The starting design was an antibody Fv set against acyl-[acyl-carrier-protein]–UDP-N-acetylglucosamine O-acyltransferase from Enterobacteriaceae. All structures and binding changes described here came from a computational model, and none was measured.

Target sequence: MIDKSAFVHPTAIVEEGASIGANAHIGPFCIVGPHVEIGEGTVLKSHVVVNGHTKIGRDNEIYQFASIGEVNQDLKYAGEPTRVEIGDRNRIRRKRHHSSWHSPGRWD

Starting design: VH: EVQLVESGGGLVQPGGSLRLSCAASGFDDDNLRIHWVRQAPGKGLEWVAYIRSLIGRTSYADSVKGRFTISADTSKNTAYLQMNSLRAEDTAVYYCARESMPDAEYGSTDNGITLDYWGQGTLVTVSS VL: DIQMTQSPSSLSASVGDRVTITCRASQSISNFLAWYQQKPGKAPKLLIYSASTLQSGVPSRFSGSRSGTDFTLTISSLQPEDFATYYCQQDLDYPLTFGQGTKVEIK

Co-folded model of the target and the binder:
Amino acid sequence: MIDKSAFVHPTAIVEEGASIGANAHIGPFCIVGPHVEIGEGTVLKSHVVVNGHTKIGRDNEIYQFASIGEVNQDLKYAGEPTRVEIGDRNRIRRKRHHSSWHSPGRWD
Amino acid sequence: EVQLVESGGGLVQPGGSLRLSCAASGFDDDNLRIHWVRQAPGKGLEWVAYIRSLIGRTSYADSVKGRFTISADTSKNTAYLQMNSLRAEDTAVYYCARESMPDAEYGSTDNGITLDYWGQGTLVTVSS
Amino acid sequence: DIQMTQSPSSLSASVGDRVTITCRASQSISNFLAWYQQKPGKAPKLLIYSASTLQSGVPSRFSGSRSGTDFTLTISSLQPEDFATYYCQQDLDYPLTFGQGTKVEIK
């Protein structure tokens, strides 16, 4: 269900079953999976992937290349999906690898 | 560094109009999250209006609804407050302030509508 | 609308004193409360958000706490630069509302 007031960029993929709240903004090249809920006013900037059973609250800003939800990371034998819940008014950026967390010029 | 600079204040007669500007600098974001808060001489703080420019979302205090209009021009990183039908009780210093957006890891944190940067204010005097 | 009742309206204290300012919300606002300091002729400055979290750069003598709908700003050892008016603000929902302010005078 995509609210009439939401913006979905033509290059974004919002899979059937996803819920997109009022005034939400789904930017270019984003992917929103079928079990995802995006709250009112939340912005996915560009190249954002939200998968799994994920609920994102209101007025968040999800920055370019962020990846939220880990469907392929559920390697346990149980069939139950992992749940991810994100509250309101957060800025969420791309997760960094350990090597990129340290200053690159210091890997002597 | 984030900076907010208000301008456009002045003396105006009752029933008149004035447009305030809030120029923002020092952040790389195409979604302005700007509030106007006013303070009458010797009085406390009163929230007036807000805008989130990317999604065009606005809200107004009841005391100004129908008379004031907030807008933004993201190409100039500037928010505006158009004030019409001004009254003596609108006399105040008008501050613009930025809504905080804290960085977060994955989690269930809920954040309030906190104003973490403020301009220095611009005075509006409504008098005969 | 959520109303914020702040007390006292003013107080006078000596350098080194412990100062306590309280703010009551008219309904539950969880931890969605901010404290601001305003010096004469200046814009307000954020001190505390989420009831008890210090904003970056704020001295550790400032602290905030919550008990139900009652919120407290404490200055553990008042300094001359703390002469100011302090405001609480609920930041849960629109319209945003402030307490009426507490003027702190240093003797």

With residues numbered sequentially along each chain, the heavy chain made all the steady contacts. Its CDR-H1 and CDR-H2 faced a mostly acidic patch, where heavy Arg33, Arg52 and Arg57 formed salt bridges among target Glu40, Asp59 and Glu61. The long CDR-H3 ran along the target loop from Asp88 to Arg93, hydrogen bonding to its backbone and pairing acidic side chains with its arginines.

## Mutant 1: heavy 30 and 112

Introducing heavy aspartate 30 to asparagine and glycine 112 to aspartate weakened predicted binding greatly. The original residues had only grazed target Lys45 and Arg89, respectively, and the mutant could not be placed reliably. Lost charge near the lysine or a new side chain within CDR-H3 could have been responsible.

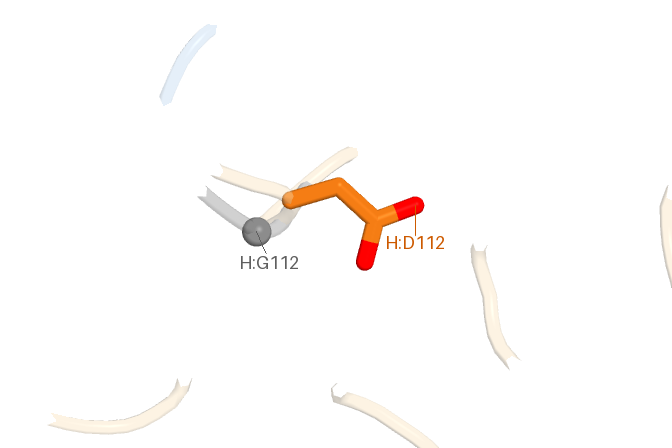
Heavy glycine 112 to aspartate is overlaid on the earlier pose, with the old side chain gray, the new one orange and no target residue (blue in close-ups) near enough to draw. The close-ups each come from a single predicted structure, whose polar contacts are dashed; the discussion ignores those that don't recur across predictions.

## Mutant 2: light 94

Light tyrosine 94 to glycine brought essentially no predicted change from the best design so far. Neither residue held a steady contact with the target, so the aromatic ring seemed dispensable. Tyrosine was kept.

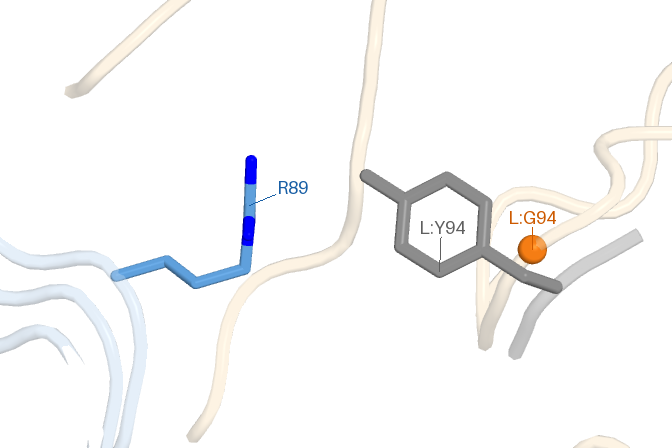
Light tyrosine 94 to glycine is shown with target Arg89.

## Mutant 3: heavy 54, 106 and 112

Here heavy leucine 54 to isoleucine, tyrosine 106 to arginine and glycine 112 to serine lowered predicted binding sharply. Leu54 had rested on target Val43, while Tyr106 had lain against target Ile68 and Val84 and hydrogen bonded to the backbone of Ser67 and Ile68. No dependable pose remained. Arginine may have suited those nonpolar neighbours poorly, but Gly112 had also been replaced again, and the effects could not be separated.

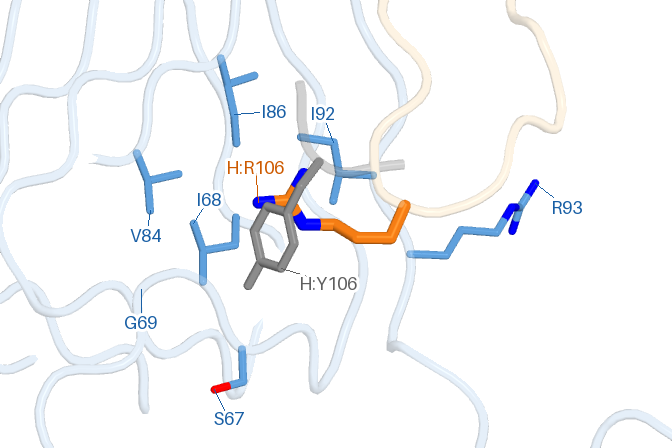
Heavy tyrosine 106 to arginine is overlaid on the earlier pose, with target residues including Ser67, Ile68 and Val84.

## Mutant 4: heavy 111

When introduced alone, heavy asparagine 111 to aspartate severely impaired modelled binding. Asn111 had hydrogen bonded to the backbone of target Asp88 and Arg89 and to Asn90, and without it the model found no convincing arrangement. Aspartate has almost the same shape, but its side chain cannot donate hydrogen bonds. That loss, with a negative charge placed beside target Asp88, probably explained the result.

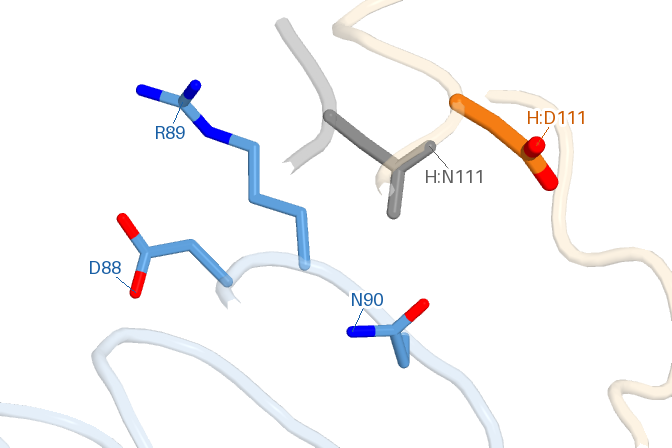
Heavy asparagine 111 to aspartate is shown with target Asp88, Arg89 and Asn90.

## Mutant 5: light 94

Light tyrosine 94 to isoleucine was predicted to be neutral relative to the best design so far. Like glycine, the branched side chain made no lasting target contact, and it was not adopted.

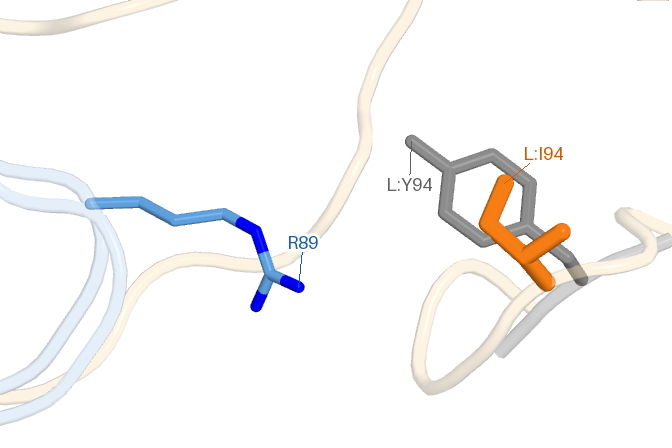
Light tyrosine 94 to isoleucine is shown with target Arg89.

## Mutant 6: heavy 101

With heavy methionine 101 to aspartate, expected binding became far weaker. Met101 had nestled among target Glu61, Arg89, Asn90 and Arg91, whereas the mutant had no trustworthy pose. Despite its charged residues, this site apparently needed a nonpolar partner, since long charged side chains also offer hydrocarbon stems to pack against. Aspartate would be costly to bury there and could repel Glu61.

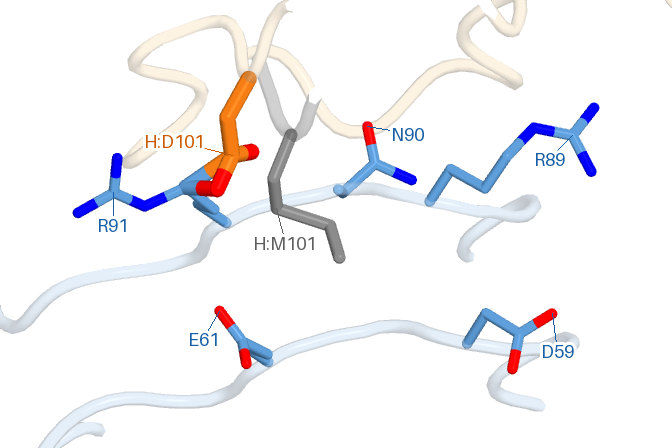
Heavy methionine 101 to aspartate is shown with target Asp59, Glu61, Arg89, Asn90 and Arg91.

## Mutant 7: heavy 101

Heavy methionine 101 to leucine was a predicted improvement and became the best design so far. Leucine touched the same target residues as methionine. Elsewhere, heavy Arg33 gained a hydrogen bond to the backbone of target Asp59, and heavy Ser108 settled against target Ile86. Leucine preserved the nonpolar character and may have let the surrounding loops seat better.

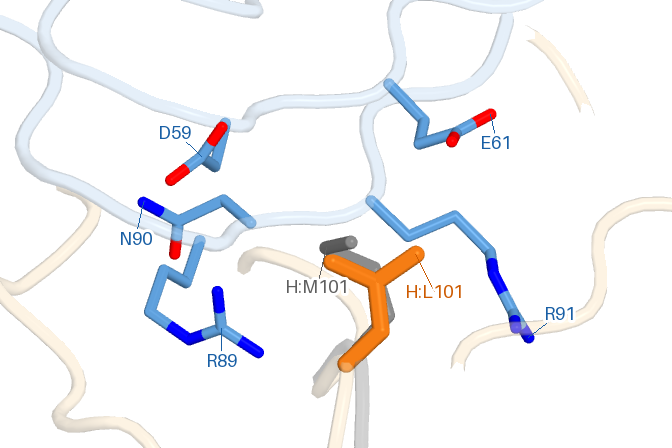
Heavy methionine 101 to leucine is shown with target Asp59, Glu61, Arg89, Asn90 and Arg91.

## Mutant 8: heavy 33 and 106

Here heavy arginine 33 to tyrosine and tyrosine 106 to asparagine lowered computed binding and were discarded. Tyr33 hydrogen bonded to target Glu61, but lacked arginine's salt bridge to it and the bond to the Asp59 backbone. The salt bridge from heavy Glu99 to target Arg89 also vanished, as did some packing by heavy Asn31 and Ser108. Tyr106 had by then only brushed target Lys95 and Trp101, and asparagine made no steady contact, so the lost positive charge was the likelier cause.

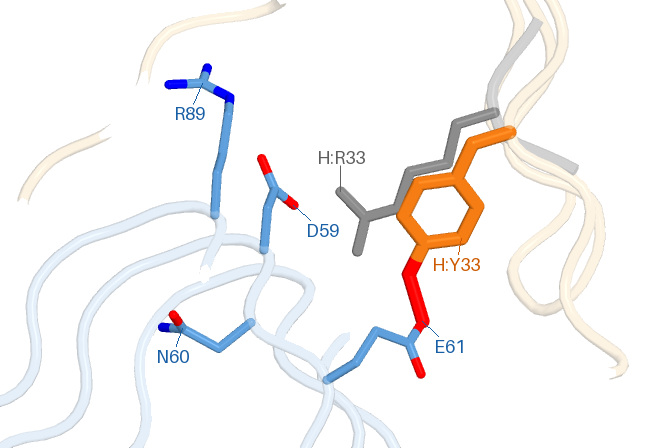
Heavy arginine 33 to tyrosine is shown with target Asp59, Asn60, Glu61 and Arg89.

## Mutant 9: heavy 103 and 106

Introduced together, heavy aspartate 103 to arginine and tyrosine 106 to phenylalanine impaired predicted binding. Asp103 had formed salt bridges with target Arg91 and Arg93, and its replacement instead put a positive charge near Arg93. Phe106 remained at the fringe, so the charge reversal probably mattered more. Neither mutation was kept.

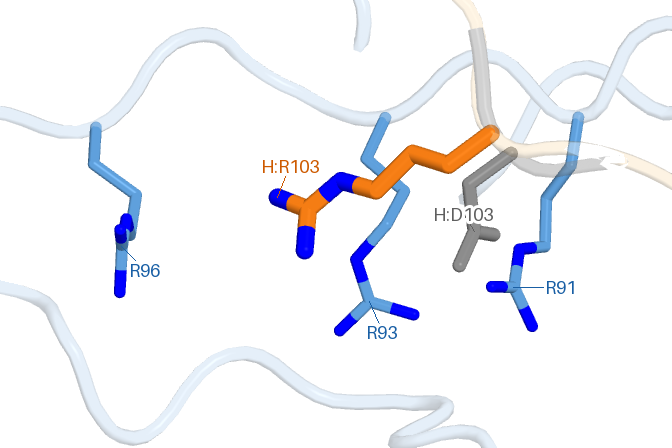
Heavy aspartate 103 to arginine is shown with target Arg91, Arg93 and Arg96.

## Mutant 10: heavy 108 and 109

Heavy serine 108 to glycine with threonine 109 to glycine was predicted to be beneficial, and the pair joined Leu101 in the best design so far. Ser108 had leaned on target Ile86 and Asn90 and hydrogen bonded to the Gly87 backbone. Gly108 gave up that packing and bonded to Gly87 backbone to backbone. Gly109 kept its predecessor's bond to target Asn90 and added a backbone pairing with Asp88. Removing the side chains plausibly let the main chains align more closely, though neither mutation was tested alone.

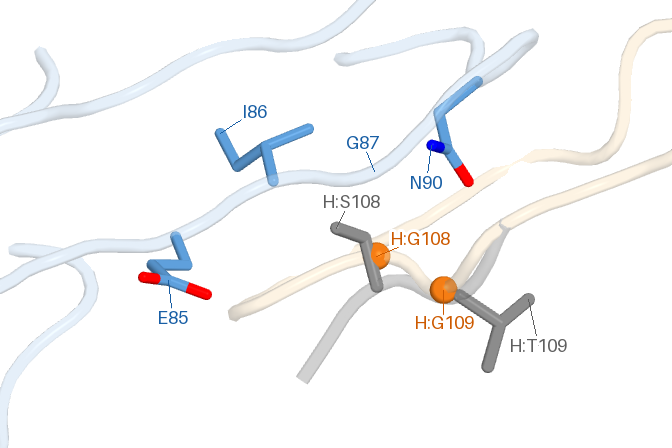
Heavy serine 108 to glycine and threonine 109 to glycine are shown with target Glu85, Ile86, Gly87 and Asn90.

## Mutant 11: heavy 110

With heavy aspartate 110 to valine, predicted binding stayed about the same. Asp110 had hydrogen bonded to the backbone of target Asp88 while sitting near its like charge, and valine simply packed against that residue. Losing the bond and relieving the repulsion may have cancelled out. Aspartate stayed.

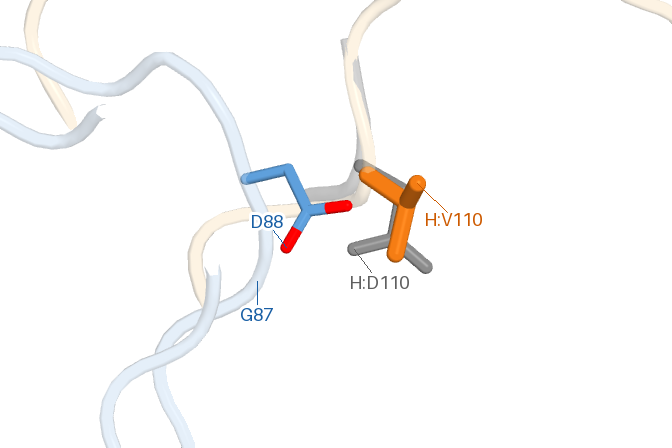
Heavy aspartate 110 to valine is shown with target Gly87 and Asp88.

## Mutant 12: heavy 106

Heavy tyrosine 106 to serine made no real difference to modelled binding and was not carried forward. Tyr106 no longer had a steady target contact in the best design so far, and serine had none either. Its contacts in the starting pose were apparently unnecessary in this background.

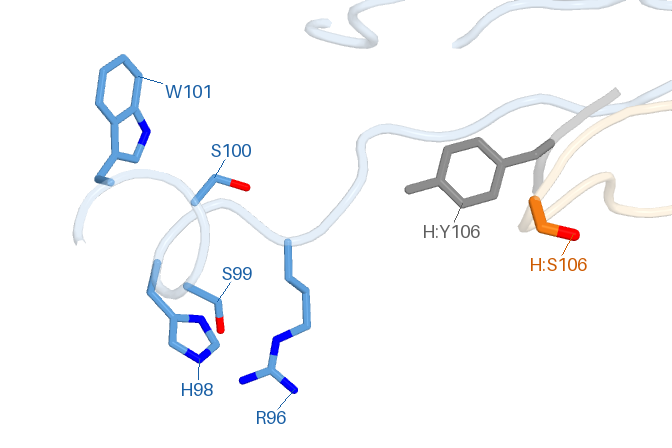
Heavy tyrosine 106 to serine is shown with target Arg96, His98, Ser99, Ser100 and Trp101.

## Mutant 13: heavy 112

Here heavy glycine 112 to tyrosine lowered predicted binding drastically and left the pose unresolved. Glycine's faint contact with target Arg89 could not explain so large an effect. Together with the mutants carrying aspartate or serine here, the result suggested that the loop needed glycine's small size or backbone freedom next to heavy Asn111.

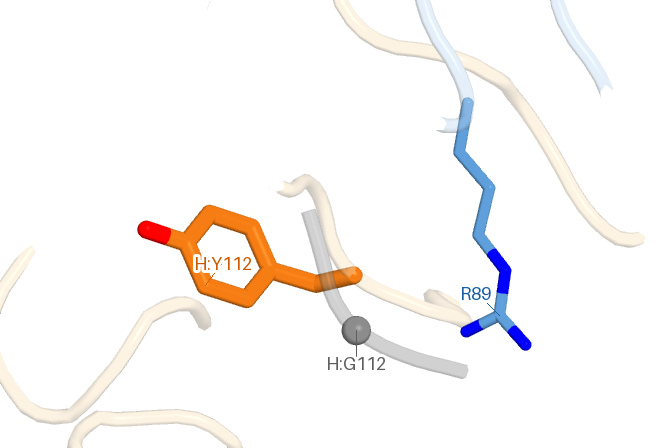
Heavy glycine 112 to tyrosine is shown with target Arg89.

## Mutant 14: heavy 52, 107 and 110

Combining heavy arginine 52 to tyrosine, glycine 107 to tyrosine and aspartate 110 to glutamate greatly impaired expected binding. Arg52 had formed salt bridges with target Asp59 and Glu61 and hydrogen bonds to the backbone of Gly41 and Asn60. Tyr52 exchanged these for packing on Val43 and Glu61 and a hydrogen bond to Glu61. Tyr107 reached target Val84, while Glu110 lost the bond to the Asp88 backbone but stayed near its charge. The new packing, including heavy Ile55 on target His25, did not compensate. Losing Arg52 was a plausible main cause, although it was never isolated.

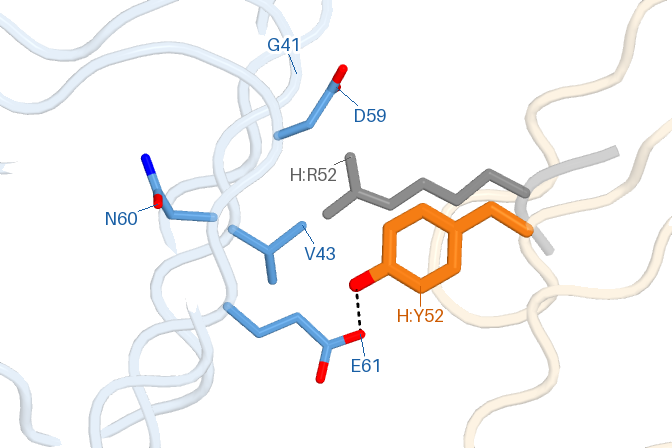
Heavy arginine 52 to tyrosine is shown with target Gly41, Val43, Asp59, Asn60 and Glu61.

## Mutant 15: heavy 31, 54 and 101

Heavy asparagine 31 to serine, leucine 54 to isoleucine and leucine 101 to methionine were together predicted to be beneficial, and all were kept. Ser31 retained the hydrogen bond to target Glu61 without packing on it, and Ile54 still covered Val43. Met101 lay against target Glu61, Asn90 and Arg91, but no longer Arg89. Heavy Arg98 also ceased to sit near the like charge of target Arg91, which may have helped. The contacts gave no clear explanation, and since leucine had earlier outperformed methionine, the reversion could not be assumed to be the source of the gain.

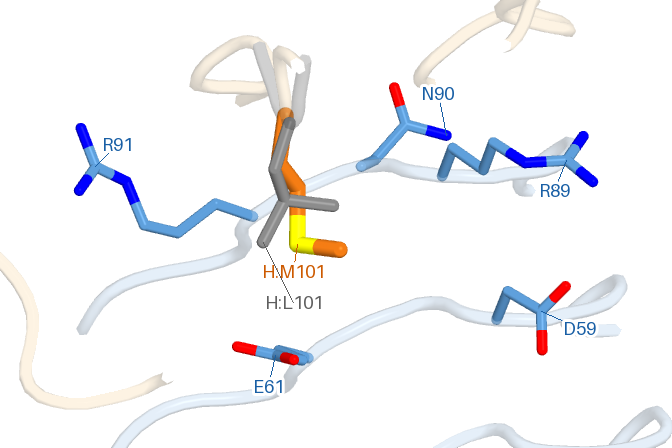
Heavy leucine 101 to methionine is shown with target Asp59, Glu61, Arg89, Asn90 and Arg91.

## The resulting design and its target

Mutant 15 was the best design overall: VH: EVQLVESGGGLVQPGGSLRLSCAASGFDDDSLRIHWVRQAPGKGLEWVAYIRSIIGRTSYADSVKGRFTISADTSKNTAYLQMNSLRAEDTAVYYCARESMPDAEYGGGDNGITLDYWGQGTLVTVSS VL: DIQMTQSPSSLSASVGDRVTITCRASQSISNFLAWYQQKPGKAPKLLIYSASTLQSGVPSRFSGSRSGTDFTLTISSLQPEDFATYYCQQDLDYPLTFGQGTKVEIK

It differed from the start by heavy Ser31, Ile54, Gly108 and Gly109. Its predicted binding was far better, although the modelled interface was only moderately confident.

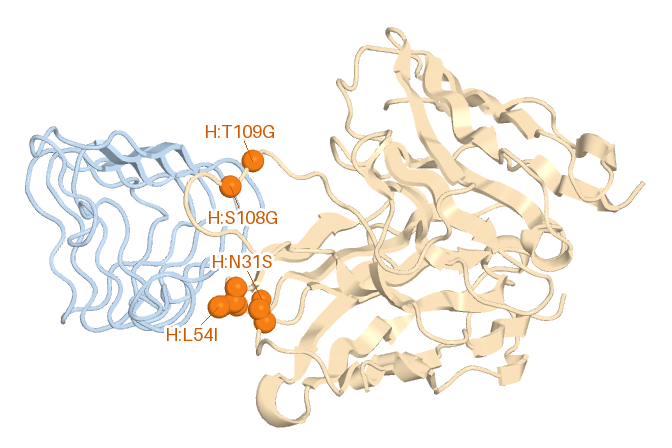
The final complex is shown with the target pale blue, the binder pale orange and the side chains that differ from the start as orange spheres.

The predictions favored a binder that followed the target backbone from Gly87 to Arg91, with glycines at heavy 108, 109 and 112 and asparagine at 111. They favored methionine or leucine at heavy 101 and a nonpolar residue at 54, over target Val43. Charges were best matched patch by patch: arginines at heavy 52 and 57 met the acidic Asp59 and Glu61 patch, while heavy Asp28, Asp29, Glu99 and Asp103 met target Arg89, Arg91 and Arg93, and heavy Asp30 met Lys45. Light 94 and, in the later designs, heavy 106 and 110 tolerated some change.

The predictions argued most directly against aspartate at heavy 101 or 111 and a bulky side chain at 112. On the evidence of combined mutations, they also disfavored reversing the charge at heavy 103 or trading the arginines at 33 and 52 for tyrosine.